Student: The target is YajD, a putative HNH nuclease from Bacillus. Its site spans helices and loops, mixing hydrophobic and charged side chains.

Target sequence: MQPLTIPEIIKLYEQDKIIKFYKHPYWRKRIRMLALERDNSECQECKRKGKYSKGRNVHHIKELRDRPDLAYILSNLETLCIQCHNKEHGKEKNIVKKRCTIVDEERW

Starting antibody Fv: VH: QVQLVQSGAEVKKPGASVKVSCKASGYTFTSYTMHWVRQAPGQGLEWMGYIVPENGFTKYNEKFKGKATMTSDTSASTAYMELSSLRSDDTAVYYCARFDFGYVYYLDYWGQGTTVTVSS VL: DIVMTQSPSTLSASVGDRVTITCKASQSLVNVLAWYQQKPGKAPKLLISDGKTLQSGVPSRFSGSGSGTEFTLTISSLQPDDFATYFCQQGISGMLTFGQGTKLEIK

Backbone model:
Amino acid sequence: MQPLTIPEIIKLYEQDKIIKFYKHPYWRKRIRMLALERDNSECQECKRKGKYSKGRNVHHIKELRDRPDLAYILSNLETLCIQCHNKEHGKEKNIVKKRCTIVDEERW
Amino acid sequence: QVQLVQSGAEVKKPGASVKVSCKASGYTFTSYTMHWVRQAPGQGLEWMGYIVPENGFTKYNEKFKGKATMTSDTSASTAYMELSSLRSDDTAVYYCARFDFGYVYYLDYWGQGTTVTVSS
Amino acid sequence: DIVMTQSPSTLSASVGDRVTITCKASQSLVNVLAWYQQKPGKAPKLLISDGKTLQSGVPSRFSGSGSGTEFTLTISSLQPDDFATYFCQQGISGMLTFGQGTKLEIK
């Protein structure tokens, strides 16, 4: 299984199809697993706070859009639990949902 | 069929500069990063940095910041490394090498090397 | 920075000998380690990836083992073509780091 090349990653962003990177077998079966093994399947954010939580997601420290050359580099990857991962990405999801509903669905 | 062909040997005086070329063939030049590795006489291999030909991004080993400048010309499928303010301890063989995306962390094809000799 | 330390620096051996070269990393590489062979006046050649995977065309007398911080390269029965310098290398940090090399010489 060959990884995505840097031009292919950039093209996925241009096409709004970056989910294909995260679904790609090279990411899921090799790189994600290497990061999990290095991190002992522990959330690294929780570990820094002196707590334990099971790691579920592998997060790019420098964003994949900005640094596609670091897409597969283990030093640019860290394992997070669901809560910490959602916190890192929840702002983007909330912004999208909020902007779609902000005019018609005020919290009144 | 992947091939990296480097420019010929150079003899320089201290204070000069040199620009080494690495012409790639047999693969899509913009799909791979190009790394530079030096080897001083009788010494081991020392990683200098890489260039991303697709967007021109570079990463340098801290030791070579200010000494080395890496560029590429995608229309010529050629990577370049310029060394400035040469000193005698810059005497070495300089290799270009392709980063293997099949393994991510390894250099699978190497140029033949370019000997740079700096002597007063 | 990940420091790579090879031992020994020089190894003298005879044709037919079994030789072992060790590479130690200052932090875990999991299994992500390469071995290169370099003959005098030539560019290095990738022999082994991911600690133990032989590259195409590499003789089966070469083998790699180890994980984490300690890896070995073994040549089971040394041939004349095997006298060269050997390097280990890691790339998981985004910087490539080589061991200092092991020169394998004929006794």
């Amino acid at each position: 299984m060959q990884p995505l090349t840097i031009p292919e990653i950039i093209k996925l962003y241009e096409q709004d199809k970056i989910i294909k990177f995260y679904k790609h077998p090279y990411w899921r079966k090799r790189i994600r697993m290497l990061a999990l093994e290095r991190d002992n399947s522990e959330c690294q954010e929780c570990k820094r706070k002196g707590k334990y939580s099971k790691g579920r997601n592998v997060h790019h420290i420098k964003e994949l859009r900005d640094r596609p050359d670091l897409a597969y580099i283990l030093s640019n990857l860290e394992t997070l639990c669901i809560q910490c991962h959602n916190k890192e990405h929840g702002k983007e999801k909330n912004i999208v949902k909020k902007r779609c509903t902000i005019v018609d669905e005020e919290r009144w | 069929q992947v091939q990296l062909v480097q420019s010929g040997a150079e003899v320089k005086k201290p204070g000069a500069s040199v620009k080494v070329s690495c012409k790639a063939s047999g693969y899509t030049f913009t799909s791979y990063t190009m790394h530079w590795v030096r080897q001083a006489p009788g010494q081991g291999l020392e990683w200098m940095g890489y260039i991303v030909p697709e967007n021109g991004f570079t990463k340098y080993n801290e030791k070579f910041k200010g000494k080395a400048t890496m560029t590429s010309d995608t229309s010529a499928s050629t990577a370049y490394m310029e060394l400035s303010s040469l000193r005698s301890d810059d005497t070495a063989v300089y290799y270009c090498a392709r980063f293997d995306f099949g393994y991510v962390y390894y250099l699978d094809y190497w140029g033949q090397g370019t000997t740079v000799t700096v002597s007063s | 920075d990940i420091v790579m330390t090879q031992s020994p620096s020089t190894l003298s051996a005879s044709v037919g000998d079994r030789v072992t070269i060790t590479c130690k990393a200052s932090q875990s590489l999991v299994n992500v380690l390469a071995w290169y062979q370099q003959k005098p006046g030539k560019a290095p050649k990738l022999l082994i990836s991911d600690g133990k995977t032989l590259q195409s065309g590499v003789p089966s007398r070469f083998s790699g083992s180890g994980s984490g911080t300690e890896f070995t390269l073994t040549i089971s029965s040394l041939q004349p073509d095997d006298f060269a310098t050997y390097f280990c290398q890691q790339g998981i940090s985004g910087m490539l780091t080589f061991g200092q090399g092991t020169k394998l010489e004929i006794k």

Tutor: All structures and binding outcomes here are computed, not measured. H: and L: mark the binder's heavy and light chains, and unprefixed residues are the target's. Numbering is sequential along each chain. The parent sequence is the best design so far.

Student: What about H:Phe101→Tyr + H:Gly102→Asp + H:Val104→Phe + H:Tyr105→Glu? In CDR-H3, H:Phe101 contacts Pro3 and Ile6, H:Gly102 grazes Pro3, and H:Val104 meets Tyr26 and Tyr72. H:Tyr105 touches Ile31 and Ile73 and hydrogen-bonds to Tyr72's backbone.

Tutor: This mutant is expected to hurt binding badly. No reliable pose emerges. Acids may suit this largely hydrophobic patch poorly, but no edit is isolated.

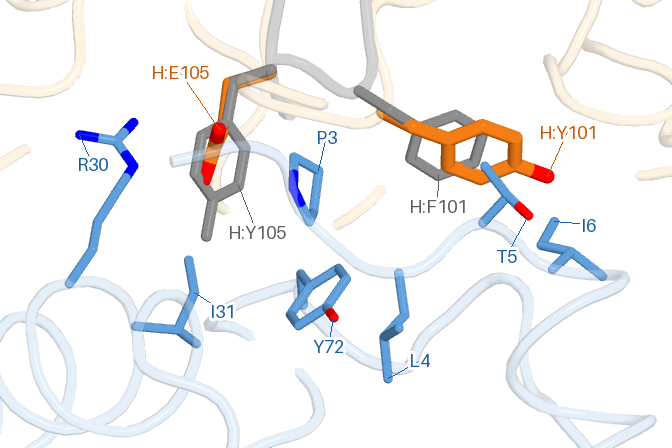
H:Phe101→Tyr + H:Tyr105→Glu overlaid on the parent's pose near Pro3, Ile6, Ile31 and Tyr72, with old side chains gray, new ones orange and target residues blue. Here and below, any dashes link polar atoms that lie close in one sampled model; a bond that most other predictions lack is treated as absent in the text.

Student: And H:Glu54→Tyr? This CDR-H2 glutamate lies against Ile6 and Pro7.

Tutor: It is expected to help, and the mutant becomes the parent sequence. Tyrosine rests on Pro7 and Ile10, a nonpolar helical surface that probably suits a ring better than a charge.

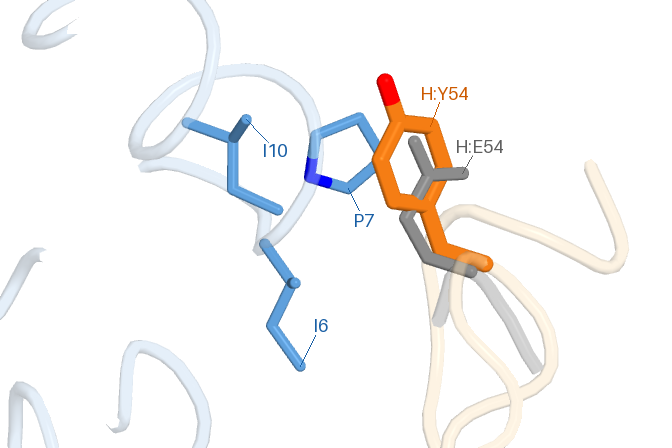
H:Glu54→Tyr beside Ile6, Pro7 and Ile10.

Student: H:Tyr105 touches Ile73 and bonds to Tyr72's backbone. What does H:Tyr105→Trp do?

Tutor: Binding becomes less likely, by the model. Tryptophan spreads across Ile31, Leu34, Tyr72, Ile73 and Leu74, but the hydrogen bond goes, and H:Phe57 loses Asp69. Broader contact apparently fails to compensate.

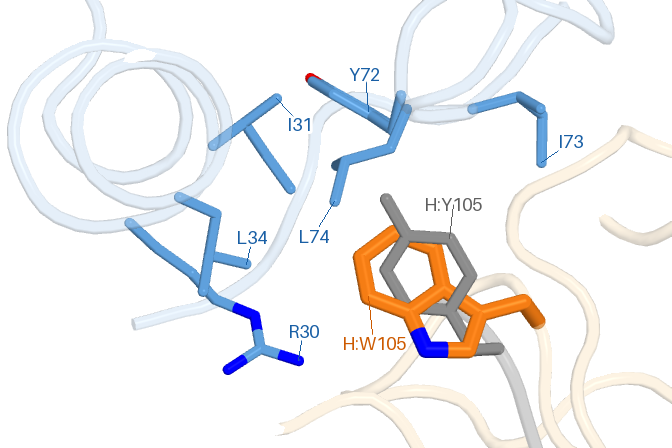
H:Tyr105→Trp among Ile31, Leu34, Tyr72 and Ile73.

Student: Take H:Phe57→Tyr + H:Tyr103→Asn + H:Tyr105→Thr + L:Ser93→Asp. H:Phe57 contacts Arg67 and Asp69, H:Tyr103 skims Tyr26 and Arg30, H:Tyr105 holds Tyr72 and Ile73, and L:Ser93 makes a backbone hydrogen bond to Ser75.

Tutor: Predicted binding is about unchanged, so the parent sequence stays. H:Tyr57 keeps Arg67, while the other new residues make only glancing contact. Gains elsewhere, including a backbone hydrogen bond from H:Phe101 to Tyr26, may offset the losses.

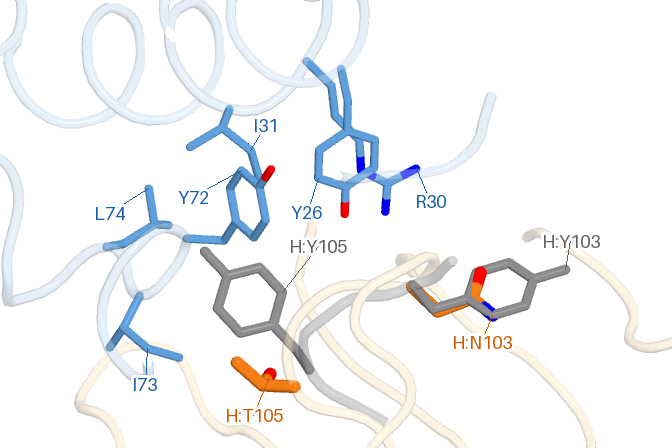
H:Tyr105→Thr + H:Tyr103→Asn near Tyr26, Arg30, Tyr72 and Ile73.

Student: What of H:Gly102→Ala, where glycine brushes Met1, Pro3 and Tyr26?

Tutor: It is expected to make little difference and is not kept. Alanine only grazes Gln2, Pro3 and Tyr26, suggesting room for a methyl group but little use for one.

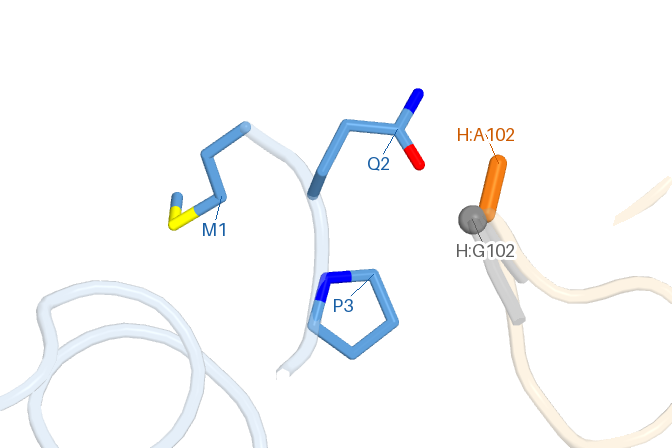
H:Gly102→Ala beside Met1, Gln2 and Pro3.

Student: Consider H:Val52→Met + H:Tyr105→Ser + L:Asp50→Gln. H:Val52 contacts Ile6 and Asp69, H:Tyr105 meets Tyr72 and Ile73, and L:Asp50 in CDR-L2 forms a salt bridge with Arg30.

Tutor: Together they are expected to hurt. Methionine keeps valine's partners, serine hardly reaches Ile73, and glutamine has no lasting contact. The lost salt bridge is a plausible cause, though not an isolated one.

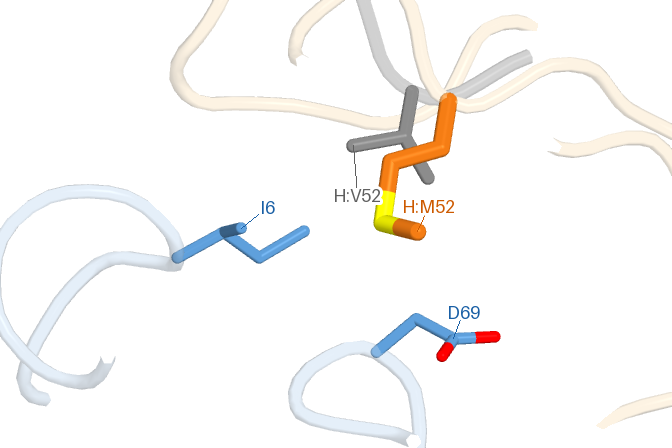
H:Val52→Met with Ile6 and Asp69.

Student: And H:Tyr105→Thr alone, at that contact with Tyr72 and Ile73?

Tutor: By the model, it is about as likely to bind, and the parent sequence stands. Threonine merely brushes Ile73, so the ring and its hydrogen bond seem dispensable. Tryptophan's problem may therefore be bulk.

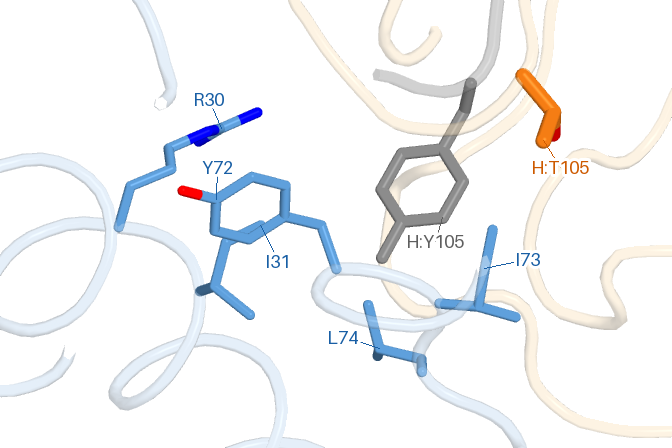
H:Tyr105→Thr near Ile31, Tyr72 and Ile73.

Student: How about H:Ser31→Asp + H:Tyr103→Glu + L:Asn31→Asp + L:Gly94→Tyr? H:Ser31 rests on Thr5. The others touch lightly: H:Tyr103 at Tyr26 and Arg30, L:Asn31 at Leu34, and L:Gly94 at Ile73 and Ser75.

Tutor: This mutant is far less likely to bind, by the model. It has no dependable pose, so contacts cannot explain why. Repulsion between L:Asp31 and Glu37 is one possibility.

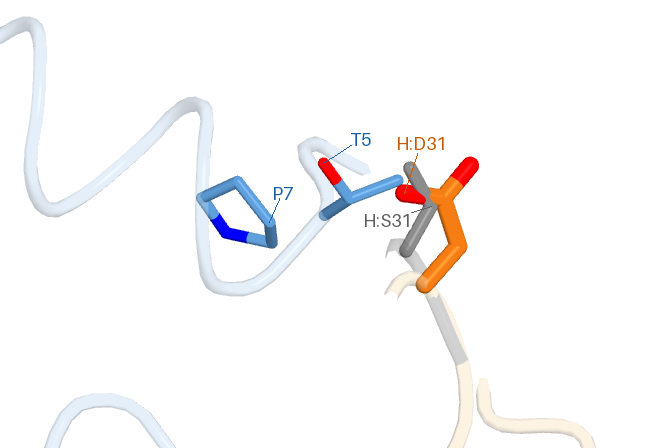
H:Ser31→Asp beside Thr5 and Pro7.

Student: What about H:Ser31→Asp + H:Phe101→His + L:Ile92→Val? H:Ser31 touches Thr5, and H:Phe101 touches Thr5 and Ile6. L:Ile92 in CDR-L3 leans on Leu74 and pairs its backbone with those of Leu74 and Ser75.

Tutor: The set is expected to help and is carried forward. H:Asp31 keeps Thr5, H:His101 meets Pro3 and Thr5, and L:Val92 still leans on Leu74, with its backbone bonding now centered on Ser75. Smaller side chains at H:101 and L:92 may settle better, but these modest shifts do not clearly explain the gain.

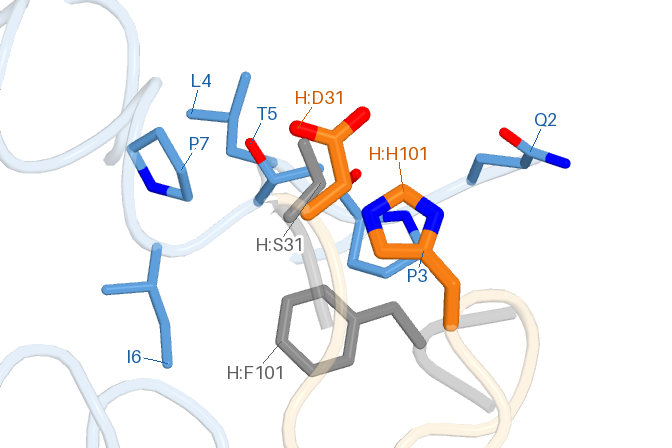
H:Phe101→His + H:Ser31→Asp near Pro3, Thr5 and Ile6.

Student: Take H:Tyr50→Trp + H:Phe57→Lys + H:Val104→Phe. H:Tyr50 hydrogen-bonds to Asp69, H:Phe57 lies against Arg67 and Asp69, and H:Val104 contacts Pro3, Tyr26 and Tyr72.

Tutor: These are expected to hurt greatly. Tryptophan scarcely reaches Asp69, lysine puts positive charge near Arg67, and phenylalanine sits on Tyr72 and Ile73. Both the lost hydrogen bond and repulsion could contribute.

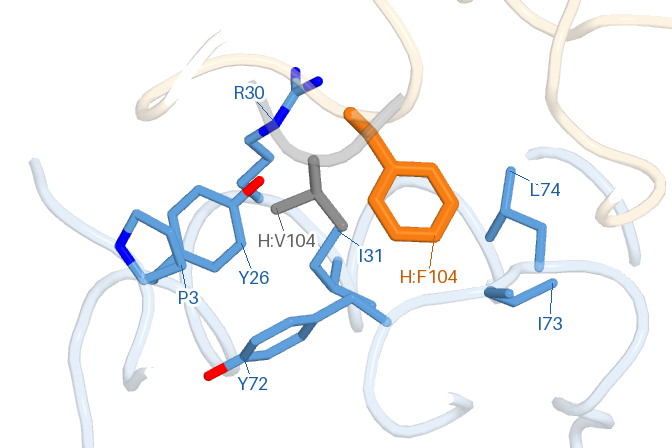
H:Val104→Phe among Pro3, Tyr26, Tyr72 and Ile73.

Student: And H:Tyr50→Phe alone, at that same Asp69 contact?

Tutor: Binding is much less likely, by the model, and no trustworthy pose remains. Only the hydroxyl is removed, which suggests that its hydrogen bond to Asp69 anchors the interface.

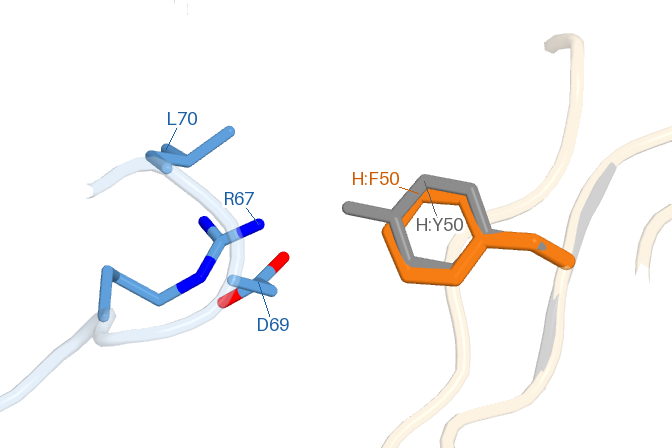
H:Tyr50→Phe overlaid on the parent's pose beside Arg67, Asp69 and Leu70.

Student: L:Gly91 only just reaches Ile73. What does L:Gly91→Val do?

Tutor: It is expected to hurt severely. The binder cannot be placed reliably; perhaps a branched side chain crowds the interface or distorts CDR-L3.

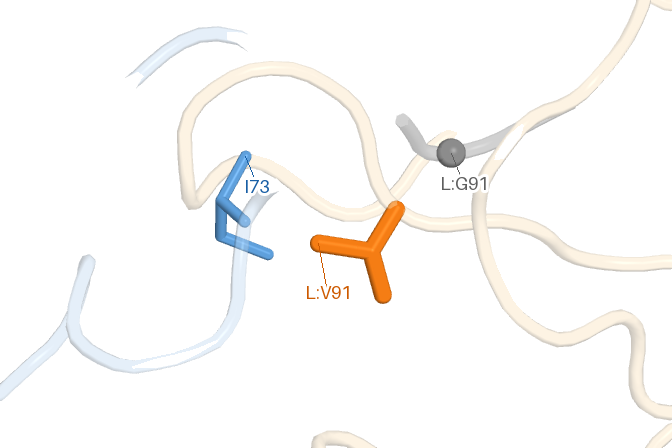
L:Gly91→Val beside Ile73.

Student: Consider H:Tyr103→Ser + H:Val104→Pro + L:Asn31→Arg + L:Gly94→Tyr. H:Val104 contacts Pro3, Tyr26 and Tyr72. H:Tyr103 skims Tyr26 and Arg30, L:Asn31 grazes Leu34, and L:Gly94 brushes Ile73 and Ser75.

Tutor: This mutant is more likely to bind, by the model, and becomes the parent sequence. L:Arg31 forms a salt bridge with Glu37, L:Tyr94 rests on Leu70, H:Pro104 keeps Tyr26 and Tyr72, and H:Ser103 stays peripheral. The new contacts may outweigh H:Lys59 approaching Arg67 and L:Ser93 losing its bond to Ser75, though no edit can be credited alone.

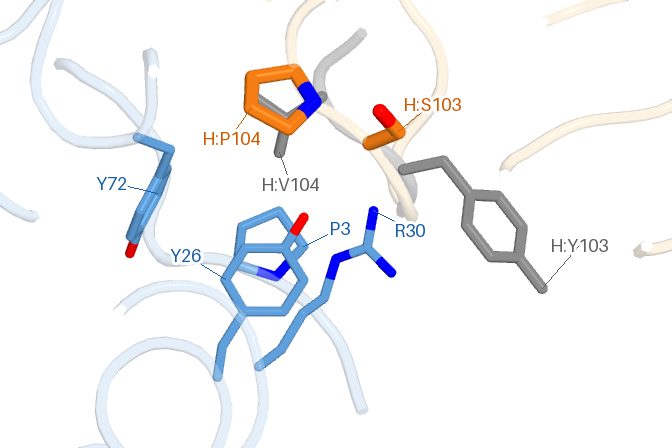
H:Val104→Pro + H:Tyr103→Ser near Pro3, Tyr26, Arg30 and Tyr72.

Student: How about H:Asp108→Ala + L:Ser93→Asp? H:Asp108 has no stable target contact, and L:Ser93 now grazes Ile73 and Ser75.

Tutor: The pair is expected to help and is kept. L:Asp93 lies against Ser75 and hydrogen-bonds to it, while H:Ala108 remains without a partner. That bond may be the reason, but the same aspartate appears in an earlier neutral mutant, and alanine could act indirectly.

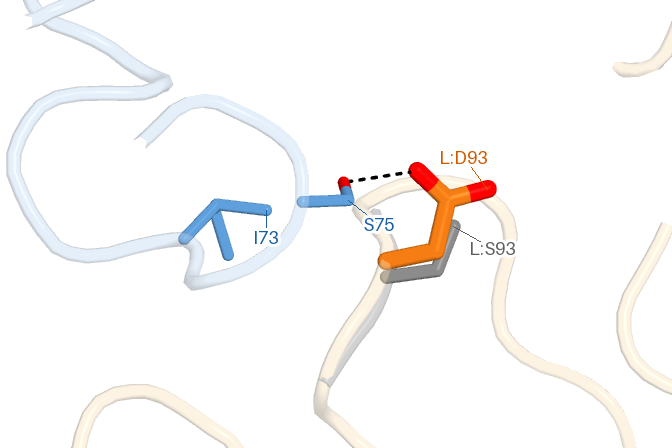
L:Ser93→Asp beside Ile73 and Ser75.

Student: And H:Asp31→Ser + H:Tyr50→Phe + L:Asp50→Ala + L:Tyr94→Phe? Their present partners are Thr5, Asp69, Arg30 and Leu70, respectively.

Tutor: By the model, binding becomes far less likely. H:Ser31 and L:Phe94 keep their partners, but the Asp69 hydrogen bond and Arg30 salt bridge vanish. H:Tyr50→Phe could suffice to explain this, given its effect alone.

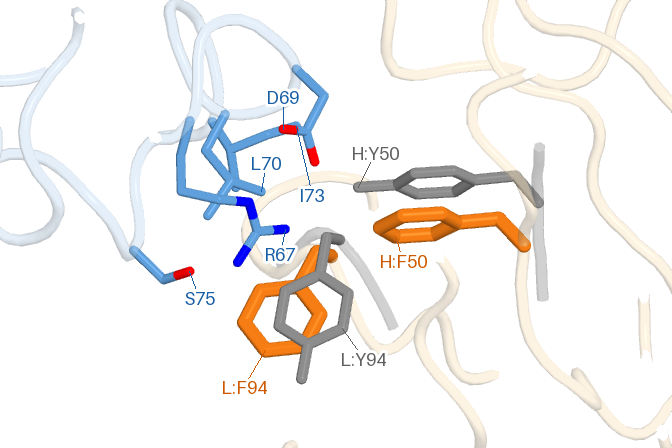
L:Tyr94→Phe + H:Tyr50→Phe near Arg67, Asp69 and Leu70.

Student: Which design is best overall?

Tutor: The one carrying H:Ser31→Asp + H:Glu54→Tyr + H:Phe101→His + H:Tyr103→Ser + H:Val104→Pro + H:Asp108→Ala + L:Asn31→Arg + L:Ile92→Val + L:Ser93→Asp + L:Gly94→Tyr. Its interface is confidently predicted, and by the model it is far more likely to bind than the start.

Final sequence: VH: QVQLVQSGAEVKKPGASVKVSCKASGYTFTDYTMHWVRQAPGQGLEWMGYIVPYNGFTKYNEKFKGKATMTSDTSASTAYMELSSLRSDDTAVYYCARFDHGSPYYLAYWGQGTTVTVSS VL: DIVMTQSPSTLSASVGDRVTITCKASQSLVRVLAWYQQKPGKAPKLLISDGKTLQSGVPSRFSGSGSGTEFTLTISSLQPDDFATYFCQQGVDYMLTFGQGTKLEIK

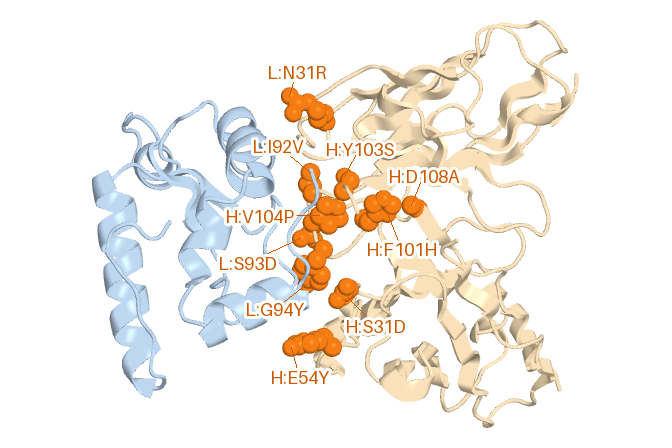
The final complex, with the target pale blue, the binder pale orange and side chains that differ from the start as orange spheres.

Student: What does this target want from a binder?

Tutor: The predictions most clearly favor tyrosine at H:50 to bond with Asp69, tyrosine at H:54 against Pro7 and Ile10, and glycine at L:91. Less directly, combined edits support complementary charges, with L:Asp50 facing Arg30 and L:Arg31 facing Glu37. They also favor a compact nonpolar residue at H:104 against Tyr26 and Tyr72, a ring at L:94 on Leu70, and hydrogen bonds to Ser75 from L:Val92's backbone and L:Asp93.

At H:105, tyrosine or threonine serves, but tryptophan is disfavored. More tentatively, the predictions argue against lysine at H:57 near Arg67, phenylalanine at H:104, and adding several acidic residues at once.